# Side-chain requirements of a minibinder against a death-on-curing family toxin

A protein surface that mixes hydrophobic and charged side chains poses two problems at once: a binder must cover the nonpolar groups, and it must offer partners to any charges from which it displaces water. The site considered here is such a surface. It belongs to a death-on-curing family toxin of a type II toxin-antitoxin system from Actinomycetota.

Target sequence: MTEYLTLKQLITIACRVTASAEPPVRDWGLLESALARPQANIFGADAYPTVHEKVAALMHSLARNHALIDGNKRLAFMAAYMMYSLNGYELDPPSVDDGEEFVLAVARGDHEVPEIAKVLATWAAPFG

Starting minibinder, 93 residues: SLREVLRAIFAEIERAAARRGFNTSDDSEEMRIFDVIAGPVMIAAELNLLRLAEDETLSDAEKIDRAIRILEPLRRFEPELHREYVGRVEAMR

Predicted structure:
């Protein structure tokens, strides 16, 4: 069964990626919407059936919806990493530059969820 | 108690992550997305252990097994800390 991030975890990540005691939240609704997206249901079925599609949906929303004043790209990557970790994967891009370029491309709108899921699936390594 | 052990490890990881962590220059290379190697691993372990320590639905045996999995990514970057933390958790079995 898939494990999902909690709002408390997401808020804590937001504080950490911005080095702030208080999360720099611009829009709480957008933050909550991004958190809920992996569990979205369409006609009685998961909108995002695989763990890779679920993490991709989370990352896509966080990178693009600007829920924070600052640190949205860092939040998106860290949230993806943490959700994979909860589910027995380590998100391991081939290089620092590849990971960053990909997050920037997602933030620009260059990729939709299915494409993001494919990339993440190649970077996600099971613990064992 | 297991809760106390998990919270102690959480606090130790929290301090270690802060030392390596996100210095707050806007787009400095150190703060972009990366410290890929240590930052995400340490933060994920920290936050997942806290969630586990506060969980009221899992048995101690389940928590021990889960904590060992949570700590596994640390092996690559901090092998001595990994060995120490897993040892402290397994001692509670």
């Amino acid at each position: 069964m898939t494990e999902y991030l909690t709002l408390k975890q997401l808020i804590t990540i937001a504080c950490r990626v911005t080095a702030s005691a208080e999360p720099p939240v611009r829009d709480w609704g957008l933050l909550e919407s991004a958190l809920a997206r992996p569990q979205a249901n369409i006609f009685g079925a998961d909108a995002y059936p695989t763990v890779h599609e679920k993490v991709a949906a989370l990352m896509h929303s966080l990178a693009r919806n600007h829920a924070l004043i600052d640190g949205n790209k860092r939040l998106a990557f860290m949230a993806a990493y943490m959700m994979y970790s909860l589910n027995g994967y380590e998100l391991d891009p081939p290089s620092v530059d590849d990971g960053e370029e990909f997050v920037l491309a997602v933030a620009r709108g260059d990729h939709e969820v299915p494409e993001i899921a494919k990339v993440l699936a190649t970077w996600a390594a099971p613990f064992g | 108690s297991l809760r106390e052990v998990l919270r102690a490890i959480f606090a130790e990881i929290e301090r270690a992550a802060a030392r390596r962590g996100f210095n707050t220059s806007d787009d400095s290379e150190e703060m972009r997305i990366f410290d890929v190697i240590a930052g995400p691993v340490m933060i994920a372990a920290e936050l997942n252990l806290l969630r586990l320590a506060e969980d009221e639905t899992l048995s101690d045996a389940e928590k021990i097994d889960r904590a060992i999995r949570i700590l596994e990514p640390l092996r690559r970057f901090e092998p001595e800390l990994h060995r120490e933390y897993v040892g402290r958790v397994e001692a509670m079995r």

The binder lays its second helix across the target's F77, M78, Y81 and M82, while its first and third helices reach charged target residues, R16 and E90/D92 respectively. All structures and effects on binding described here are computed predictions, and none has been measured experimentally. Substitutions always refer to the binder, and each variant is built on the running best and compared with it.

## 1. I33M+V41R

I33M+V41R outperforms the starting design in silico by a wide margin. In helix 2, V41 only grazes the target's Y81 and E90, whereas arginine lies against both and forms salt bridges with target E90 and D92. Position 33 exchanges the target's F77, E100 and V103 for V96. The new charge pairing is a plausible source of the gain, although this variant cannot separate the substitutions. Both are carried forward.

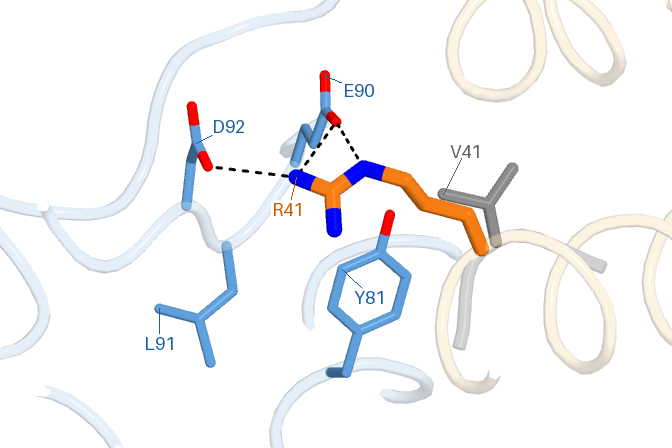
V41R beside target Y81, E90, L91 and D92, with the old side chain gray, the new one orange and target residues blue. Only one of the repeated predictions is pictured each time, with dashes for its possible hydrogen bonds; the discussion ignores those that don't recur across predictions.

## 2. F22M+R32M

F22M+R32M is expected to be a weaker binder than the running best. The binder's loop residue F22 rests on target R16, V17 and R74, and methionine gives these up for a glancing contact with target A19. In helix 2, M32 sits closer against target V96 than the arginine does. Lost aromatic packing may outweigh that addition, and neither change is kept.

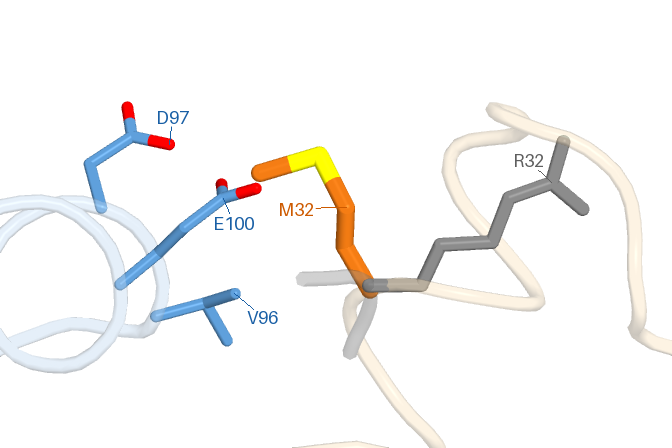
R32M with target V96, D97 and E100.

## 3. L47A

L47A underperforms severely in silico. This helix 2 leucine covers the target's T12 and M82, and with alanine the binder can no longer be placed with confidence. A methyl group is presumably too short to fill this largely nonpolar patch.

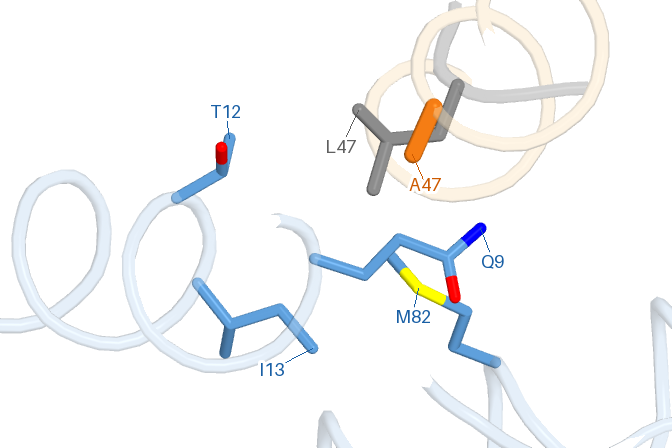
L47A among target Q9, T12, I13 and M82.

## 4. R41H

R41H is expected to bind far more weakly. Histidine retains contact with target Y81 and hydrogen-bonds to it, but the salt bridges to target E90 and D92 disappear and the binder shifts. Being shorter and mostly neutral, histidine appears a poor partner for the acidic pair.

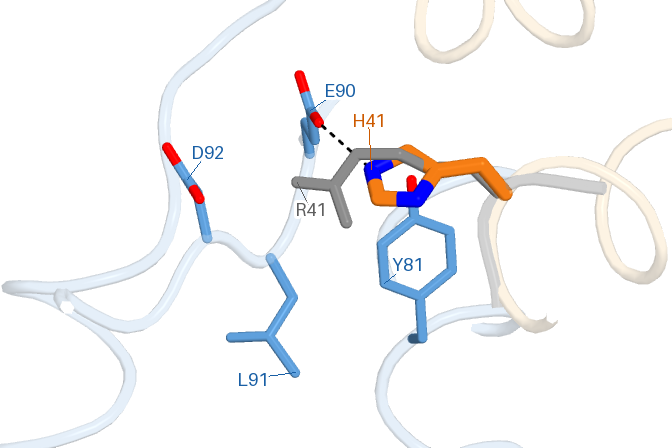
R41H with target Y81, E90, L91 and D92.

## 5. R41Y

R41Y also underperforms the running best by a wide margin in silico. No reliable complex is predicted, so the tyrosine's contacts are unknown. An uncharged ring cannot reproduce the salt bridges to target E90 and D92, which suggests that bulk alone is insufficient here.

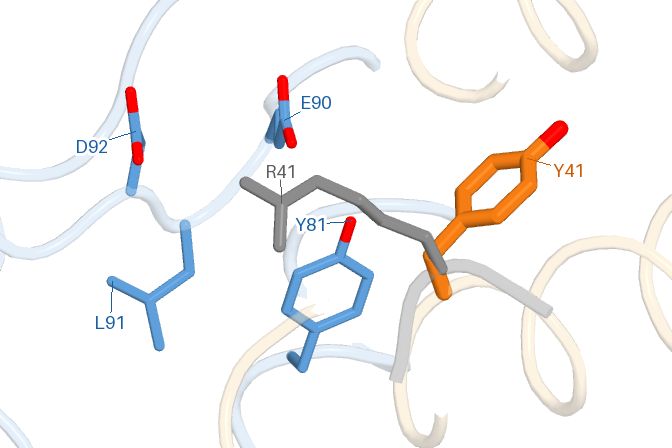
R41Y near target Y81, E90, L91 and D92.

## 6. N48I+P73K

N48I+P73K performs about as well as the running best in silico. In helix 2, I48 trades a hydrogen bond to target S85 for packing against target M82 and S85. In helix 3, K73 hydrogen-bonds to the target's Y81 and S85 and pairs with its E90, while binder R41 loses its packing on that glutamate. Gains and losses may cancel, and the pair is not adopted.

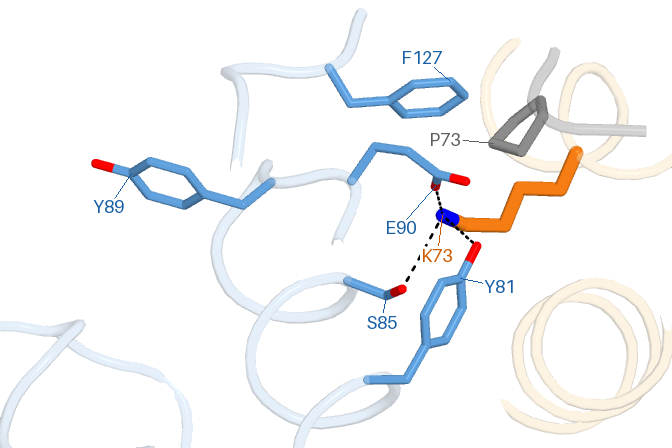
P73K with target Y81, S85, Y89, E90 and F127.

## 7. I37F

I37F is expected to be a much stronger binder. The helix 2 isoleucine scarcely reaches target V96, whereas phenylalanine lies against both S95 and V96, and the binder's neighbouring V36 gains contact with target P93. The larger ring seems to fill space left open by isoleucine. Binder F22 and D35 lose contact with target R16 and R74 respectively, but F37 joins the running best.

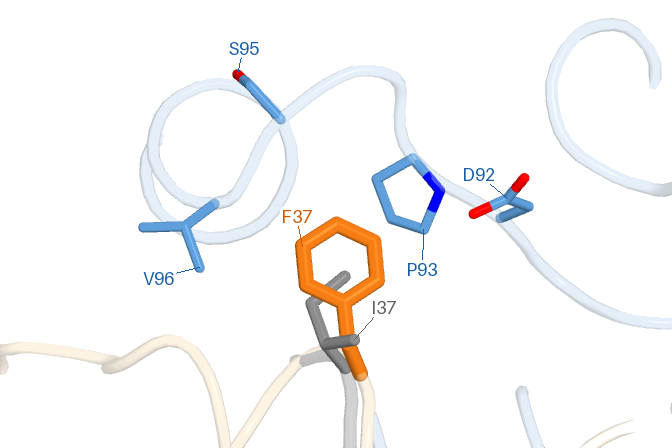
I37F beside target D92, P93, S95 and V96.

## 8. P40A+R41H

In silico, P40A+R41H underperforms heavily. The binder's P40 normally nestles against target F77, M78 and Y81, next to the salt-bridging R41, and the double variant has no dependable binding geometry. Because R41H is already very damaging alone, the cost of removing the proline cannot be judged.

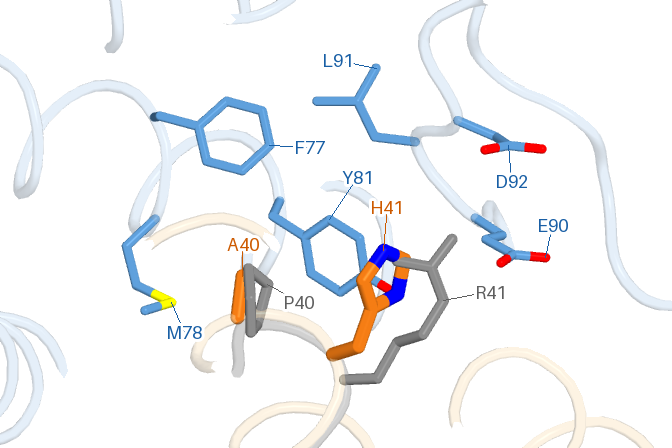
P40A+R41H with target F77, M78, Y81, E90, L91 and D92.

## 9. E29V+N48L

E29V+N48L is expected to be a much weaker binder. Early in helix 2, E29 brushes the target's K73, E100 and L104, while valine makes no lasting contact. L48 replaces the hydrogen bond to target S85 with packing on target M82, S85 and L86, and binder E14, R41 and R51 each lose some packing. These contacts do not clearly explain so large a penalty, since variant 6 tolerates loss of the same hydrogen bond.

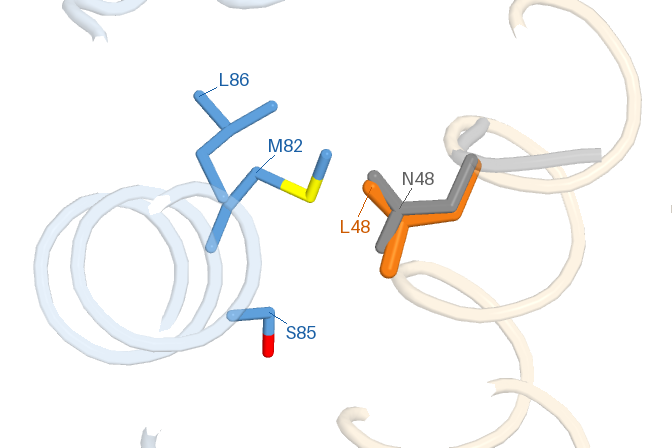
N48L against target M82, S85 and L86.

## 10. R41N

R41N underperforms sharply in silico, and its placement on the target is uncertain. Asparagine can donate hydrogen bonds but is short and neutral. Together with histidine and tyrosine, it implies that target E90 and D92 favor arginine's combination of reach and positive charge.

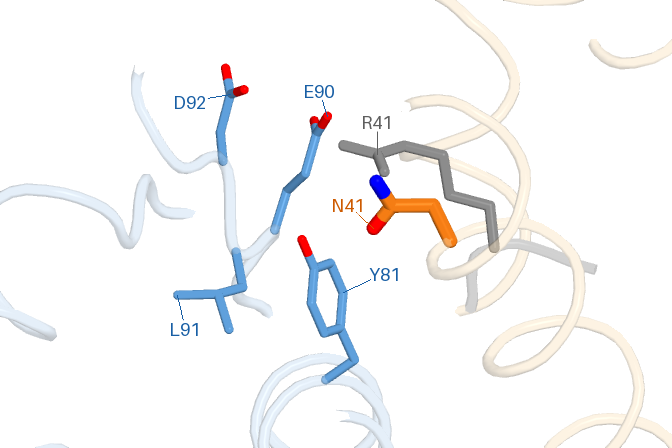
R41N with target Y81, E90, L91 and D92.

## 11. D35R+R41H

Far weaker binding is expected of D35R+R41H. In the running best, D35 of helix 2 only skims target F77, and the variant yields no trustworthy complex. An arginine elsewhere on the helix evidently fails to make up for the loss of R41, although its own effect is unresolved.

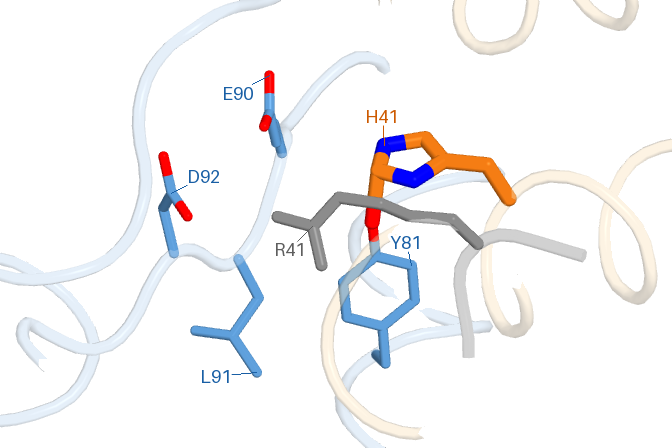
R41H beside target Y81, E90, L91 and D92.

## 12. E14A

E14A leaves predicted binding essentially unchanged. The helix 1 glutamate leans on target R16, which alanine hardly reaches. This contact appears dispensable despite the complementary charges, perhaps because it is exposed to water. The running best retains E14.

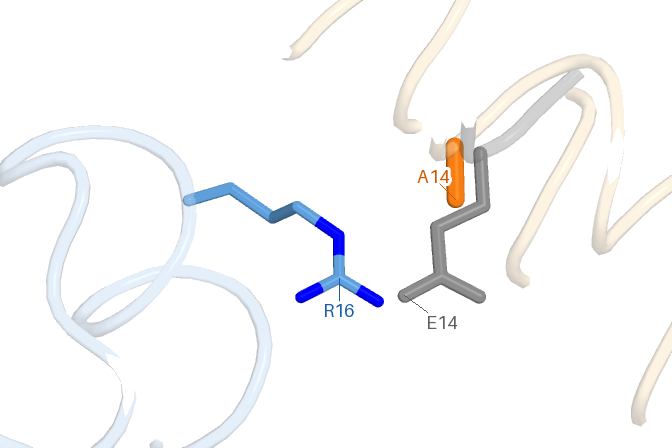
E14A next to target R16.

## 13. N23Y+R41V

N23Y+R41V greatly underperforms in silico. The binder's loop residue N23 makes a backbone hydrogen bond with target R74, whereas tyrosine settles on target R16 and V17, and binder F22 loses its contact with the latter. Restoring valine at position 41 removes the salt bridges to target E90 and D92. That loss fits the other R41 replacements, but the altered loop may contribute too.

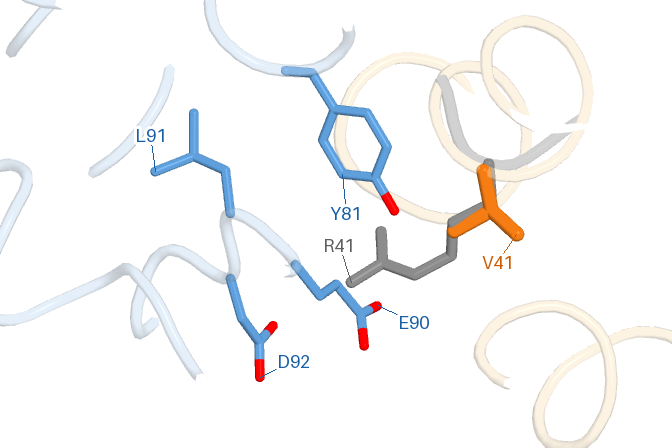
R41V with target Y81, E90, L91 and D92.

## 14. R76M

R76M is expected to be a weaker binder. From helix 3, R76 forms a salt bridge with target D92, while methionine finds no stable partner on the target. Positive charge therefore seems useful here as well, though removing it costs less than at position 41.

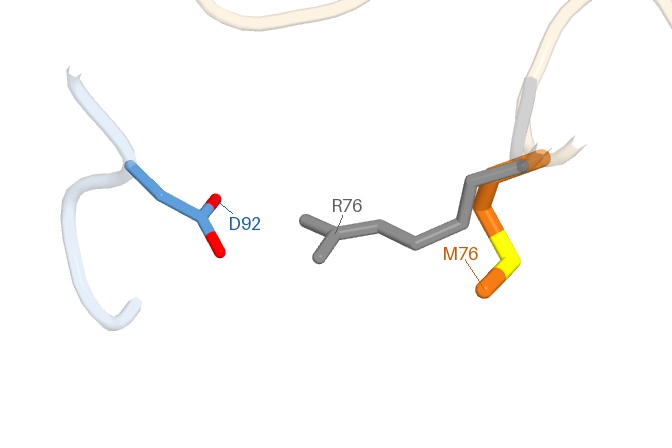
R76M opposite target D92.

## 15. M31K+D35I

M31K+D35I outperforms the running best in silico. In helix 2, lysine gives up the contacts of M31 with target F77, E100 and V103, while I35 rests against target R74. Binder F22 also gains a backbone hydrogen bond to that arginine, and binder F37 takes over contact with target P93 from V36. A closer fit around target R74 may outweigh the lost methionine contacts, but neither substitution is tested alone. Both are carried forward.

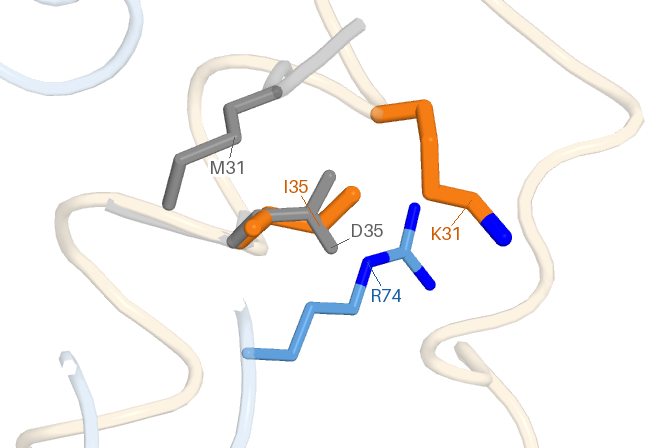
M31K+D35I with target R74, the old binder being superimposed on the new pose.

## 16. L47M

L47M is on a par with the running best in silico. Methionine preserves the leucine's contacts with target T12, I13 and M82 and adds target Q9. Set against L47A, this suggests that the patch needs a sizeable hydrophobic side chain but tolerates different shapes. Leucine stays.

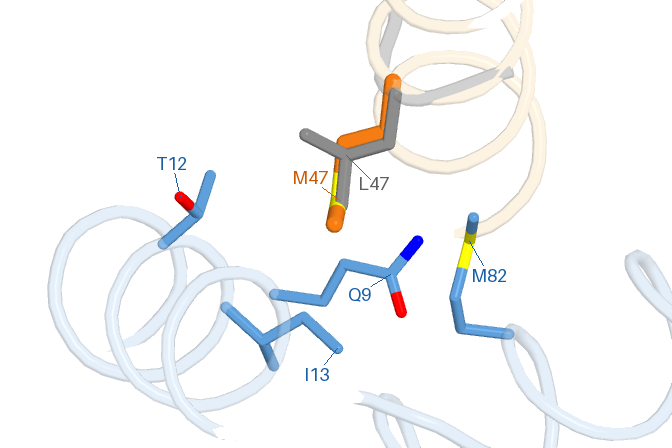
L47M among target Q9, T12, I13 and M82.

## 17. P73K+R76I

P73K+R76I is expected to bind much more weakly. K73 gives up the proline's contact with target F127, instead hydrogen-bonding to target S85 and pairing with target E90. I76 loses the salt bridge to target D92, and binder R41 no longer lies against target Y81 and E90. The penalty exceeds that of R76M, possibly because the lysine disturbs R41 while the support of R76 is missing.

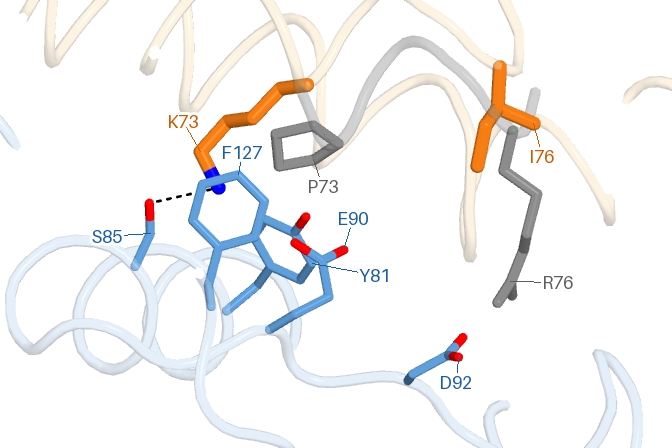
P73K+R76I with target Y81, S85, E90, D92 and F127.

## 18. E14A+R51S

E14A+R51S is expected to bind about as well as the running best. Serine in helix 2 forfeits the salt bridge of R51 with target E3 and its packing on target L86, and A14 again hardly reaches target R16. Binder N23 gains contacts with target T18 and R74. Either the lost interactions matter little or the loop compensates, and the pair is not kept.

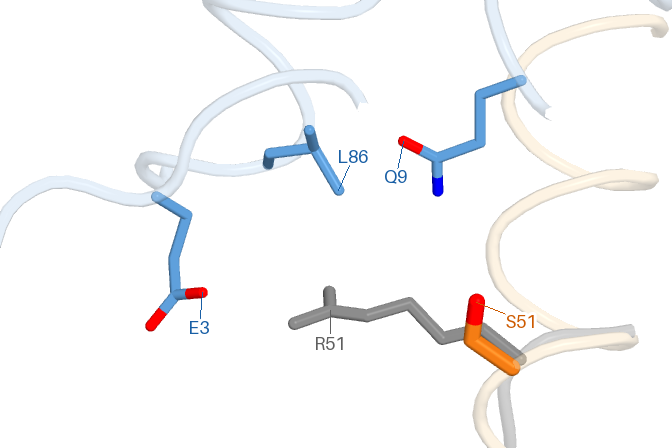
R51S near target E3, Q9 and L86.

## The best design and the requirements of the site

The best design overall is variant 15, which carries M31K+I33M+D35I+I37F+V41R. It far outperforms the starting design in silico, and its interface is predicted with confidence.

Final sequence: SLREVLRAIFAEIERAAARRGFNTSDDSEEKRMFIVFAGPRMIAAELNLLRLAEDETLSDAEKIDRAIRILEPLRRFEPELHREYVGRVEAMR

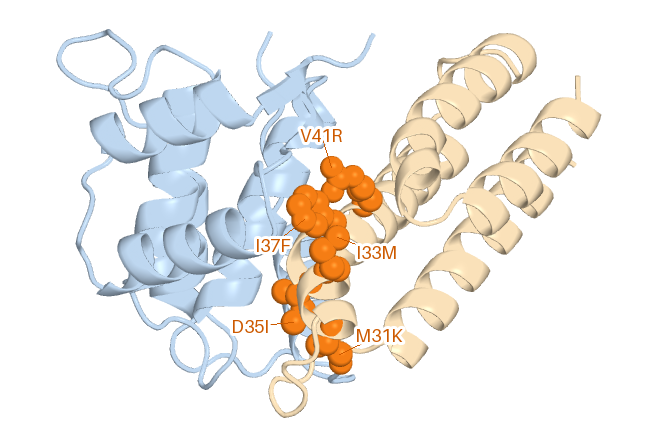
The whole final complex, with the target pale blue, the binder pale orange and side chains that differ from the start as orange spheres.

The predictions favor an interface carried by helix 2, with positive charge directed at the target's acidic pair. Binder position 41 is best served by arginine, which rests on target Y81 while bridging E90 and D92, and a further arginine at position 76 adds a salt bridge to target D92. For nonpolar packing, they favor phenylalanine at position 37, over target P93, S95 and V96, and leucine or methionine at position 47, over target T12, I13 and M82. The K31/I35 pair is favored as a unit. Binder F22 and P40 seem worth preserving, although each is changed only alongside another substitution.

The changes to avoid, on this computed evidence, are neutral residues at binder positions 41 and 76, a small side chain at position 47, and the combination E29V+N48L. Binder positions 14 and 51 accept small neutral residues, so predicted binding appears to depend much less on their charge than on the charge presented to target E90 and D92.